Engineer: The target is cell division protein ZapA from Dysgonomonas: MKEHFVITLRILDRVYRLKIHRKDEKKFRDAAVAIEKKTNQYRSHFAGAESKSLLDRDYLAMTTIQALSETEALEAKNKLFEDKIQSLIDELDVYLKQNR

The starting antibody Fv is: VH: EVQLVESGGGLVQPGGSLRLSCAASGFTFSNFDMNWVRQAPGKGLEWVGEILSKLFGGTTHYAESVKGRFTISRDDSKNSLYLQMNSLKTEDTAVYYCARGMGSIYPPGSPDGGMDPWGQGTTVTVSS VL: DIVMTQTPLSLSVTPGQPASISCKSSQSFLDEDGPGSINWVLQKPGQSPQRLIYELSNRSSGVPDRFSGSGSGTDFTLKISRVEAEDVGVYYCMQEYEDPTFGQGTKLEIK

Co-folded model of the target and the binder:
Amino acid sequence: MKEHFVITLRILDRVYRLKIHRKDEKKFRDAAVAIEKKTNQYRSHFAGAESKSLLDRDYLAMTTIQALSETEALEAKNKLFEDKIQSLIDELDVYLKQNR
Amino acid sequence: EVQLVESGGGLVQPGGSLRLSCAASGFTFSNFDMNWVRQAPGKGLEWVGEILSKLFGGTTHYAESVKGRFTISRDDSKNSLYLQMNSLKTEDTAVYYCARGMGSIYPPGSPDGGMDPWGQGTTVTVSS
Amino acid sequence: DIVMTQTPLSLSVTPGQPASISCKSSQSFLDEDGPGSINWVLQKPGQSPQRLIYELSNRSSGVPDRFSGSGSGTDFTLKISRVEAEDVGVYYCMQEYEDPTFGQGTKLEIK
């Protein structure tokens, strides 16, 4: 059994093919579930008066915008943590050199 | 148009090293898996290895005959695929092709399936 | 590794006649929601390989409709309804469900 293989994901009644490492299978299947969940949340939000003019592609676009903006926020936060860790390393190096 | 151009082939002694390059153009290189496939003189096609797109961590996979000796890498900023070959054997003598693999994510029937296109090939000769 | 076994390994055909190439895999890789990851590659004399059929039955751009791919389970077939002189070369089946593997090749010649 090889470490990588092709899977099929079902999203909004469409299927998509991708070749992935087996360790990542859950991650991609969870992403497909999350897309369905977020698009359904948007669909429910707009169901009241205006939904007749919205299409599944609109809810997918909203989901994509939300997901990509959250990714950028997480990347910025990761960079902040990386910078803080480096600053602490630099402080430790100075201390160690001064107390040799 | 979509193109792949291999370079870096040549004559090398057993035990030597050689690095092949594959220059890609006409498509979004970072969205595709990439393959190296070789063909010994008068023989059929043999898959050498692949490197997946960045979406999947860029993991590499190798045929057992080259595992541990060959290393595949890619530079998406240069649209380039590489094959580092170490500890070369006479059995490694072949024409080496790069080939575009599957797209990262695509619907069935999309032209992103299969190995397409293939480069023109670059010849590696391992001989005393 | 998934082993791909082609038959015949050599085929000599009179122009205008049909040809058929069989490819058998050591295990199934067709899934219920999509096409199998089975492809056909043609290498014409003196040329690089080129994609002919991908994902079981889809013809590459520019491939005539006299070429067709089909199969189920572990048995796959490439058919040429009327062979022409330009069809000479070596035909390989290959799978890319996991680590890609090629059949041994079938050399098609004009009789």

Where do they meet?

Analyst: Mainly along target strands spanning H4 to T8 and R14 to H21. Numbering is sequential along each chain; binder residues carry VH or VL, and unprefixed residues are the target's. All structures and outcomes here are computed, not measured.

Engineer: VH E50 bonds with H4 and K19, VH P107 touches Y16, and VL Y97 lies against F5 and V6. Is binding lost with VH E50Y + VH P107L + VL Y97F?

Analyst: Yes, predicted binding declines. The candidate cannot be placed reliably on the target, so contacts offer no explanation.

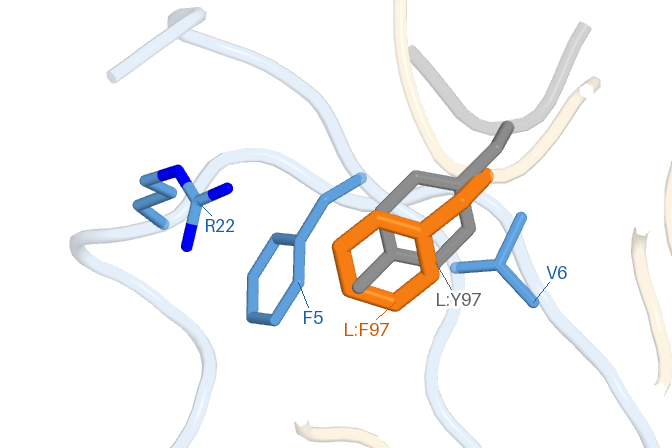
VL Y97F with F5, V6 and R22; close-ups show old side chains gray, new ones orange and target residues blue. In every panel, a dashed line is a polar contact in that particular model; the description keeps to bonds found in a majority of the models.

Engineer: VH P108 rests against V15 and R17, and the VL E96 backbone bonds to K19. What happens with VH P108V + VL E96D?

Analyst: Predicted binding goes up, making this the running best. Valine keeps the packing and adds a backbone hydrogen bond to V15, while the aspartate only grazes V6 and K19. Valine's backbone NH, which proline lacks, may help, though neither substitution is isolated.

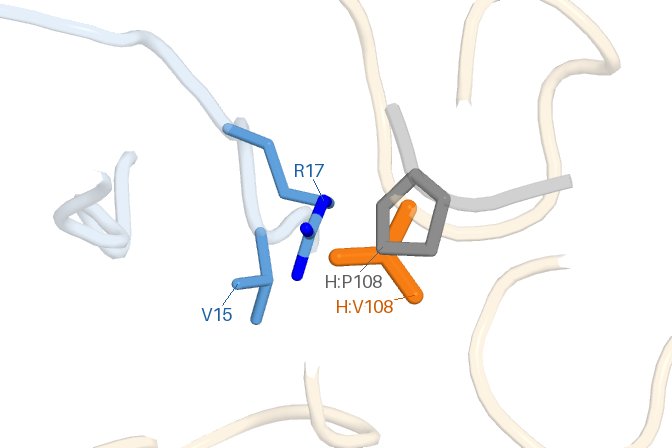
VH P108V with V15 and R17.

Engineer: VL D33 meets R10 and V15, VL D96 grazes V6 and K19, and VL Y97 covers F5 and V6. Is VL D33I + VL D96W + VL Y97W stronger or weaker?

Analyst: Weaker, as modelled. Both tryptophans touch V6, but the R10 salt bridge and F5 packing disappear. Lost charge pairing or added bulk could be responsible.

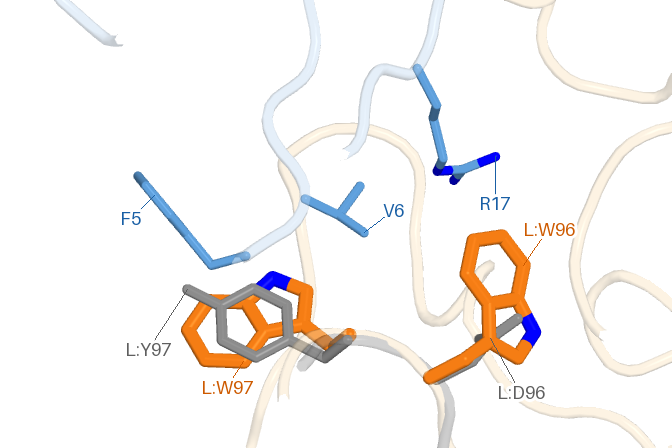
VL Y97W + VL D96W with F5, V6 and R17.

Engineer: VH V108 bonds to V15, VL D31 contacts T8 and R17, and VL S37 hydrogen-bonds to R17. Should I prioritize VH V108P + VL D31E + VL S37F?

Analyst: No, predicted binding falls sharply. Proline forfeits the V15 backbone bond, glutamate turns toward I7 and R29, and phenylalanine lies against V6 and R17. Losing several polar bonds together probably hurts.

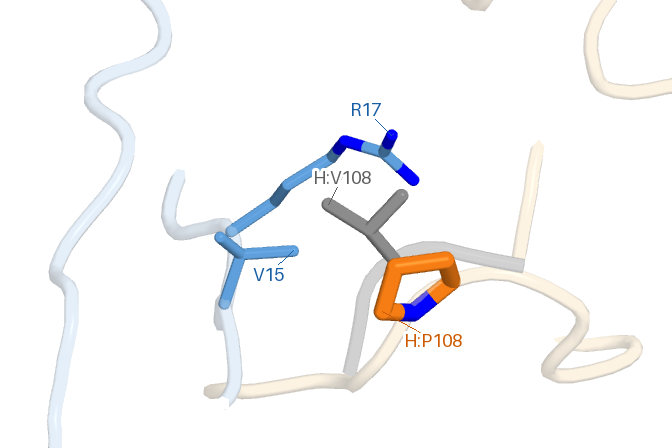
VH V108P with V15 and R17.

Engineer: VH D33 skims K19, while VH Y106 hydrogen-bonds to R17 through both backbone and side chain. Is binding lost with VH D33Q + VH Y106D?

Analyst: No, it's predicted to hold, though neither is carried forward. Glutamine still skims K19. Aspartate keeps the backbone bond and forms a salt bridge with R17, plausibly replacing tyrosine's side-chain bond.

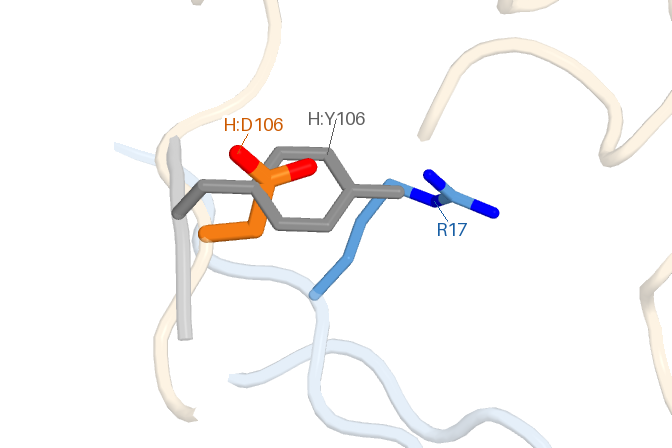
VH Y106D with R17.

Engineer: VH G113 has no consistent target contact. What happens with VH G113S?

Analyst: Predicted binding stays put, as does the running best. Serine finds no partner either.

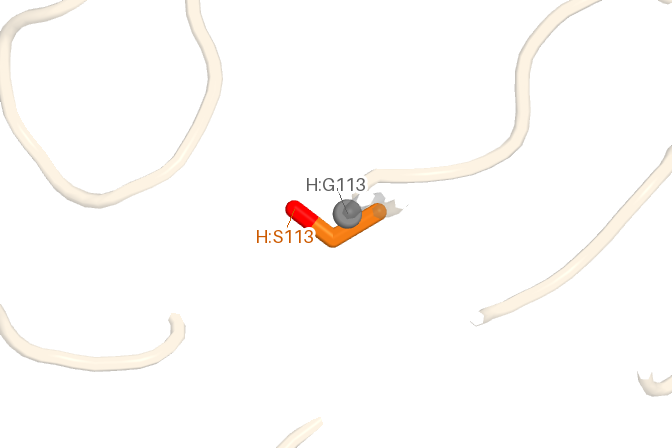
VH G113S, with no target residue close enough to draw.

Engineer: VL E55 pairs with R17, VL D99 pairs with K2, and VL D96 brushes V6 and K19. Would you call VL E55Y + VL D96E + VL D99K stronger or weaker?

Analyst: Much weaker in the prediction, with no dependable binding geometry. Removing two acids from basic partners, and placing lysine near K2, may spoil the charge match.

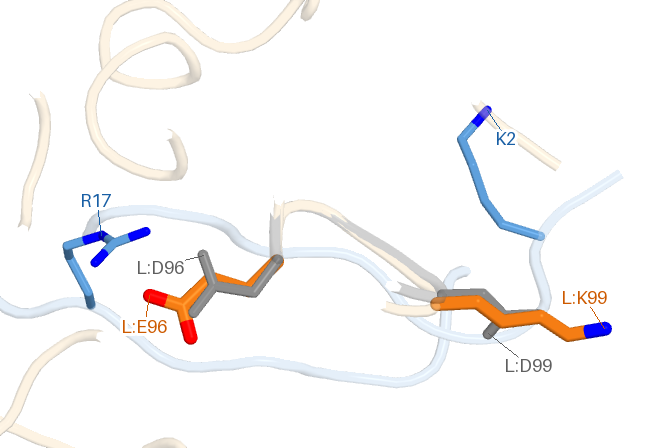
VL D99K + VL D96E with K2 and R17.

Engineer: VL P35 bonds to R17 through its backbone. Should I prioritize VL P35D?

Analyst: Yes, predicted binding rises, and it joins the running best. Aspartate forms a salt bridge with R17. The gain could reflect that pairing, release of proline's constraint on the loop, or both.

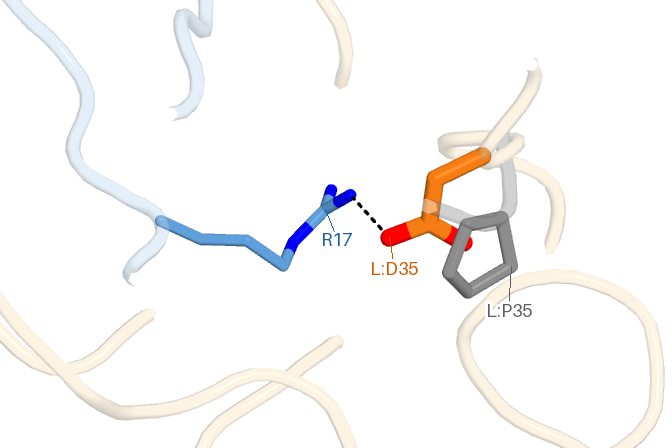
VL P35D with R17.

Engineer: VH V108 contacts V15 and R17, while VH D112 has no regular partner. Is binding lost with VH V108A + VH D112Y?

Analyst: No, computed binding is preserved, and the running best stands. Tyrosine stays unengaged. Alanine retains the packing and the V15 backbone bond, suggesting the backbone matters more here than valine's branching.

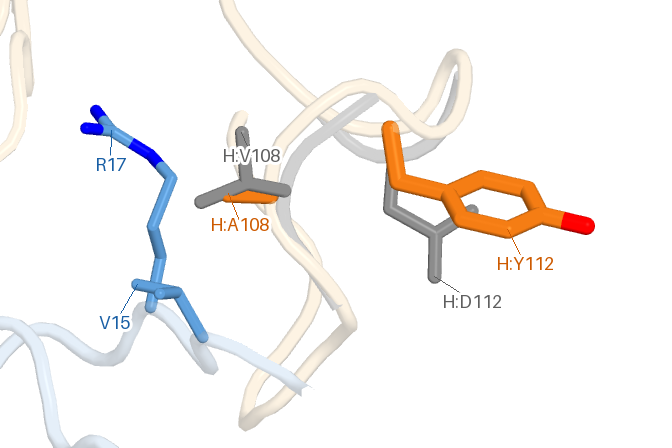
VH V108A + VH D112Y with V15 and R17.

Engineer: VH T59 hydrogen-bonds to H4. What happens with VH T59N?

Analyst: Binding is expected to stay level, so threonine remains. Asparagine touches H4 without the hydrogen bond, which apparently contributes little.

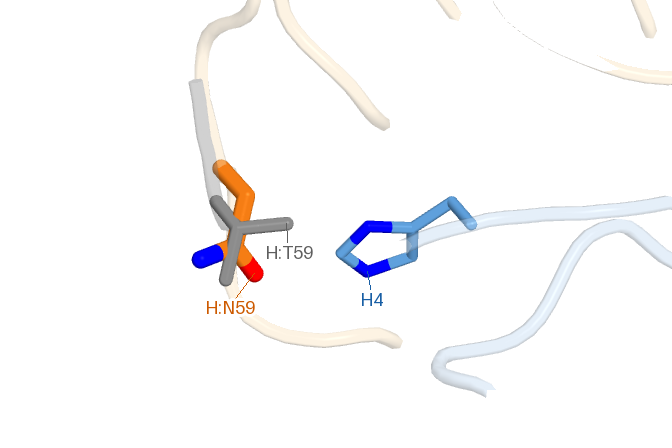
VH T59N with H4.

Engineer: VL N58 has no stable contact, and VL Y97 sits against F5 and V6. Is VL N58K + VL Y97L stronger or weaker?

Analyst: Weaker, by prediction. Leucine keeps the backbone bond to V6 but loses the packing. Lysine makes no lasting contact, yet adds positive charge against a basic site. This pair cannot tell us which substitution is responsible.

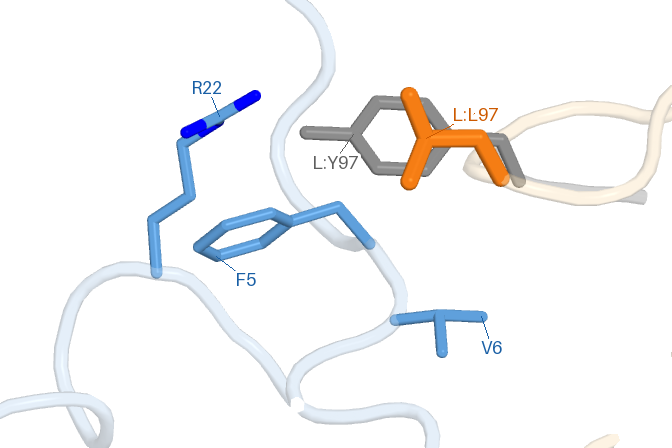
VL Y97L with F5, V6 and R22.

Engineer: VH Y106 lies along R17 and hydrogen-bonds to it. Should I prioritize VH Y106I?

Analyst: No, predicted binding falls. Isoleucine preserves the packing and backbone bond, but its side chain cannot hydrogen-bond. Since aspartate is tolerated, this position seems to prefer a polar partner for arginine.

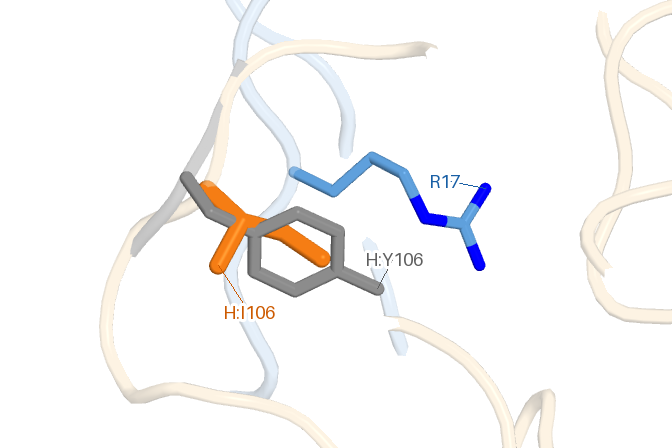
VH Y106I with R17.

Engineer: VH M102 touches V6 and K19, VL D33 bonds with T8 and R10, and VL Y97 covers F5 and V6. Is binding lost with VH M102W + VL D33H + VL Y97W?

Analyst: Yes, modelled binding declines steeply. VH W102 and the VL H33 backbone reach R17, but the T8, R10 and F5 contacts go, as does the VH Y106 side-chain bond to R17. Crowding and the lost acid may both contribute.

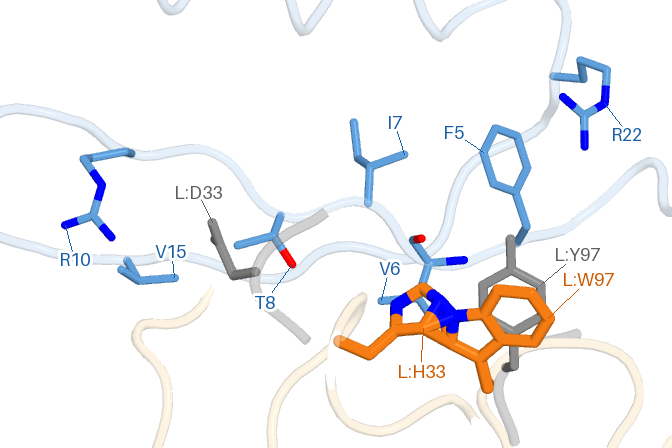
VL Y97W + VL D33H with F5, V6, T8, R10 and neighbouring target residues.

Engineer: VL S37 hydrogen-bonds to R17. What happens with VL S37W?

Analyst: Predicted binding goes down. Tryptophan presses against V6, T8 and R17, but R17 loses its hydrogen bonds to the serine and the VH Y106 side chain. As with phenylalanine here, a large ring seems a poor exchange for polar bonding.

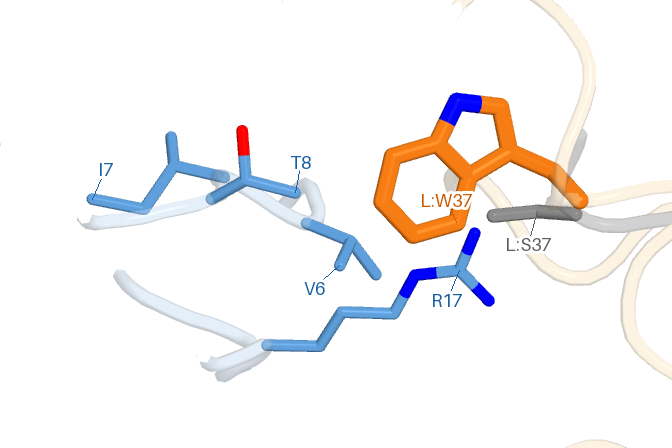
VL S37W with V6, I7, T8 and R17.

Engineer: VH D33 skims K19, VH D116 lacks a consistent contact, and VL D35 pairs with R17. Is VH D33N + VH D116S + VL D35G stronger or weaker?

Analyst: Stronger, as computed, and it becomes the running best. Asparagine still skims K19, serine and glycine hold no target residue, and VL E98 gains contact with F5. VL D33 now pairs with R17, so a more flexible loop may compensate for the lost bridge. The contacts don't clearly explain the gain.

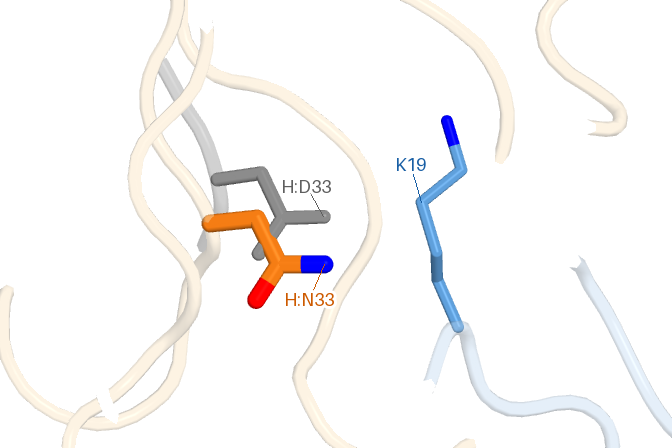
VH D33N with K19.

Engineer: VH L52 touches H4, K19 and I20, VL D33 pairs with R17, and VL Y97 covers F5 and V6. Should I prioritize VH L52I + VL D33E + VL Y97L?

Analyst: No particular reason; predicted binding is about unchanged, and the running best stays. Isoleucine loses I20, and leucine keeps only the V6 backbone bond. Glutamate trades the salt bridge for packing from V6 to T8 and hydrogen bonds to T8 and R17, perhaps balancing any losses.

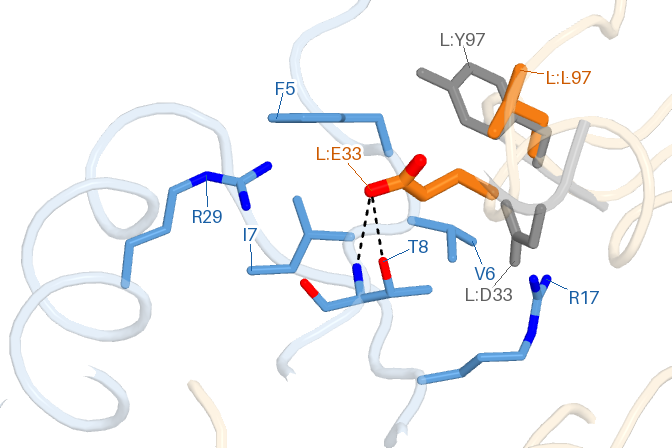
VL D33E + VL Y97L with F5, V6, I7, T8, R17 and R29.

Engineer: VL Y97 still lies against F5 and V6. Is binding lost with VL Y97I alone?

Analyst: No, it's predicted to be preserved, though not adopted. The packing goes while the V6 backbone bond survives, suggesting the ring is dispensable in this background.

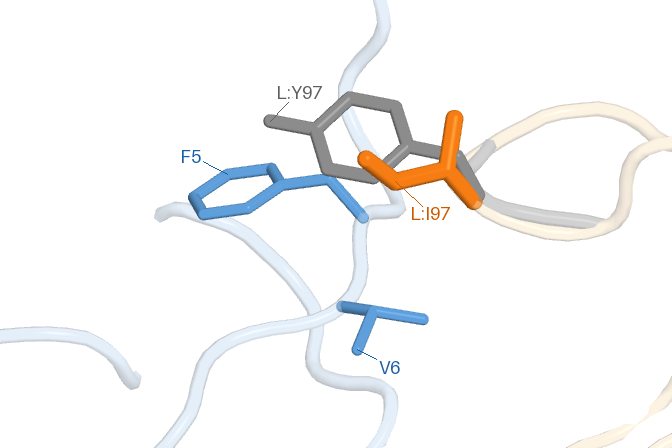
VL Y97I with F5 and V6.

Engineer: Which candidate ranks best overall?

Analyst: The one carrying VH D33N + VH P108V + VH D116S + VL P35G + VL E96D relative to the start. Its predicted binding is far better, with moderate confidence in the modelled interface.

Its sequence is: VH: EVQLVESGGGLVQPGGSLRLSCAASGFTFSNFNMNWVRQAPGKGLEWVGEILSKLFGGTTHYAESVKGRFTISRDDSKNSLYLQMNSLKTEDTAVYYCARGMGSIYPVGSPDGGMSPWGQGTTVTVSS VL: DIVMTQTPLSLSVTPGQPASISCKSSQSFLDEDGGGSINWVLQKPGQSPQRLIYELSNRSSGVPDRFSGSGSGTDFTLKISRVEAEDVGVYYCMQDYEDPTFGQGTKLEIK

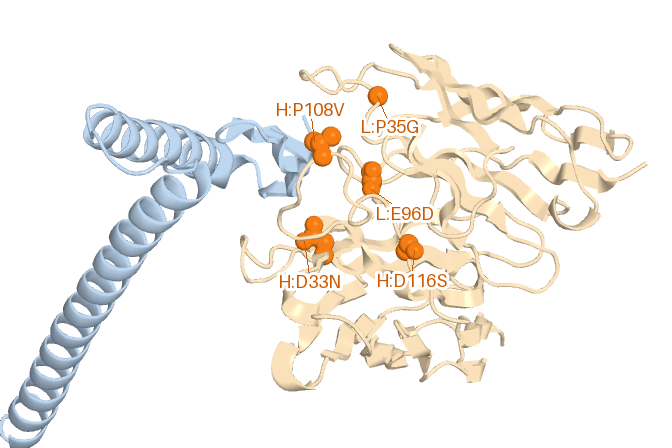
The final complex, with the target pale blue, the binder pale orange and side chains that differ from the start as orange spheres.

Engineer: What does this target want from a binder?

Analyst: The predictions favor backbone pairing with its strands: VH 106 with R17, VH 108 with V15, and VL 97 with V6. Valine or alanine suits VH 108, tyrosine or aspartate suits VH 106, and VL 97 can take tyrosine or isoleucine.

They also favor acids facing its basic residues: VH E50 at K19, VL D33 and VL E55 at R17, and VL D1 and VL D99 at K2. Hydrophobic packing comes from VH F56 on L18 and F28, VH M102 on V6, and VH I105 on Y16 and L18, though none of these acids or hydrophobic residues is varied alone.

They argue against proline at VH 108 or VL 35, isoleucine at VH 106, and large rings in place of the small, polar VL S37. Combinations that strip away those acids or crowd tryptophans around V6 also fare poorly.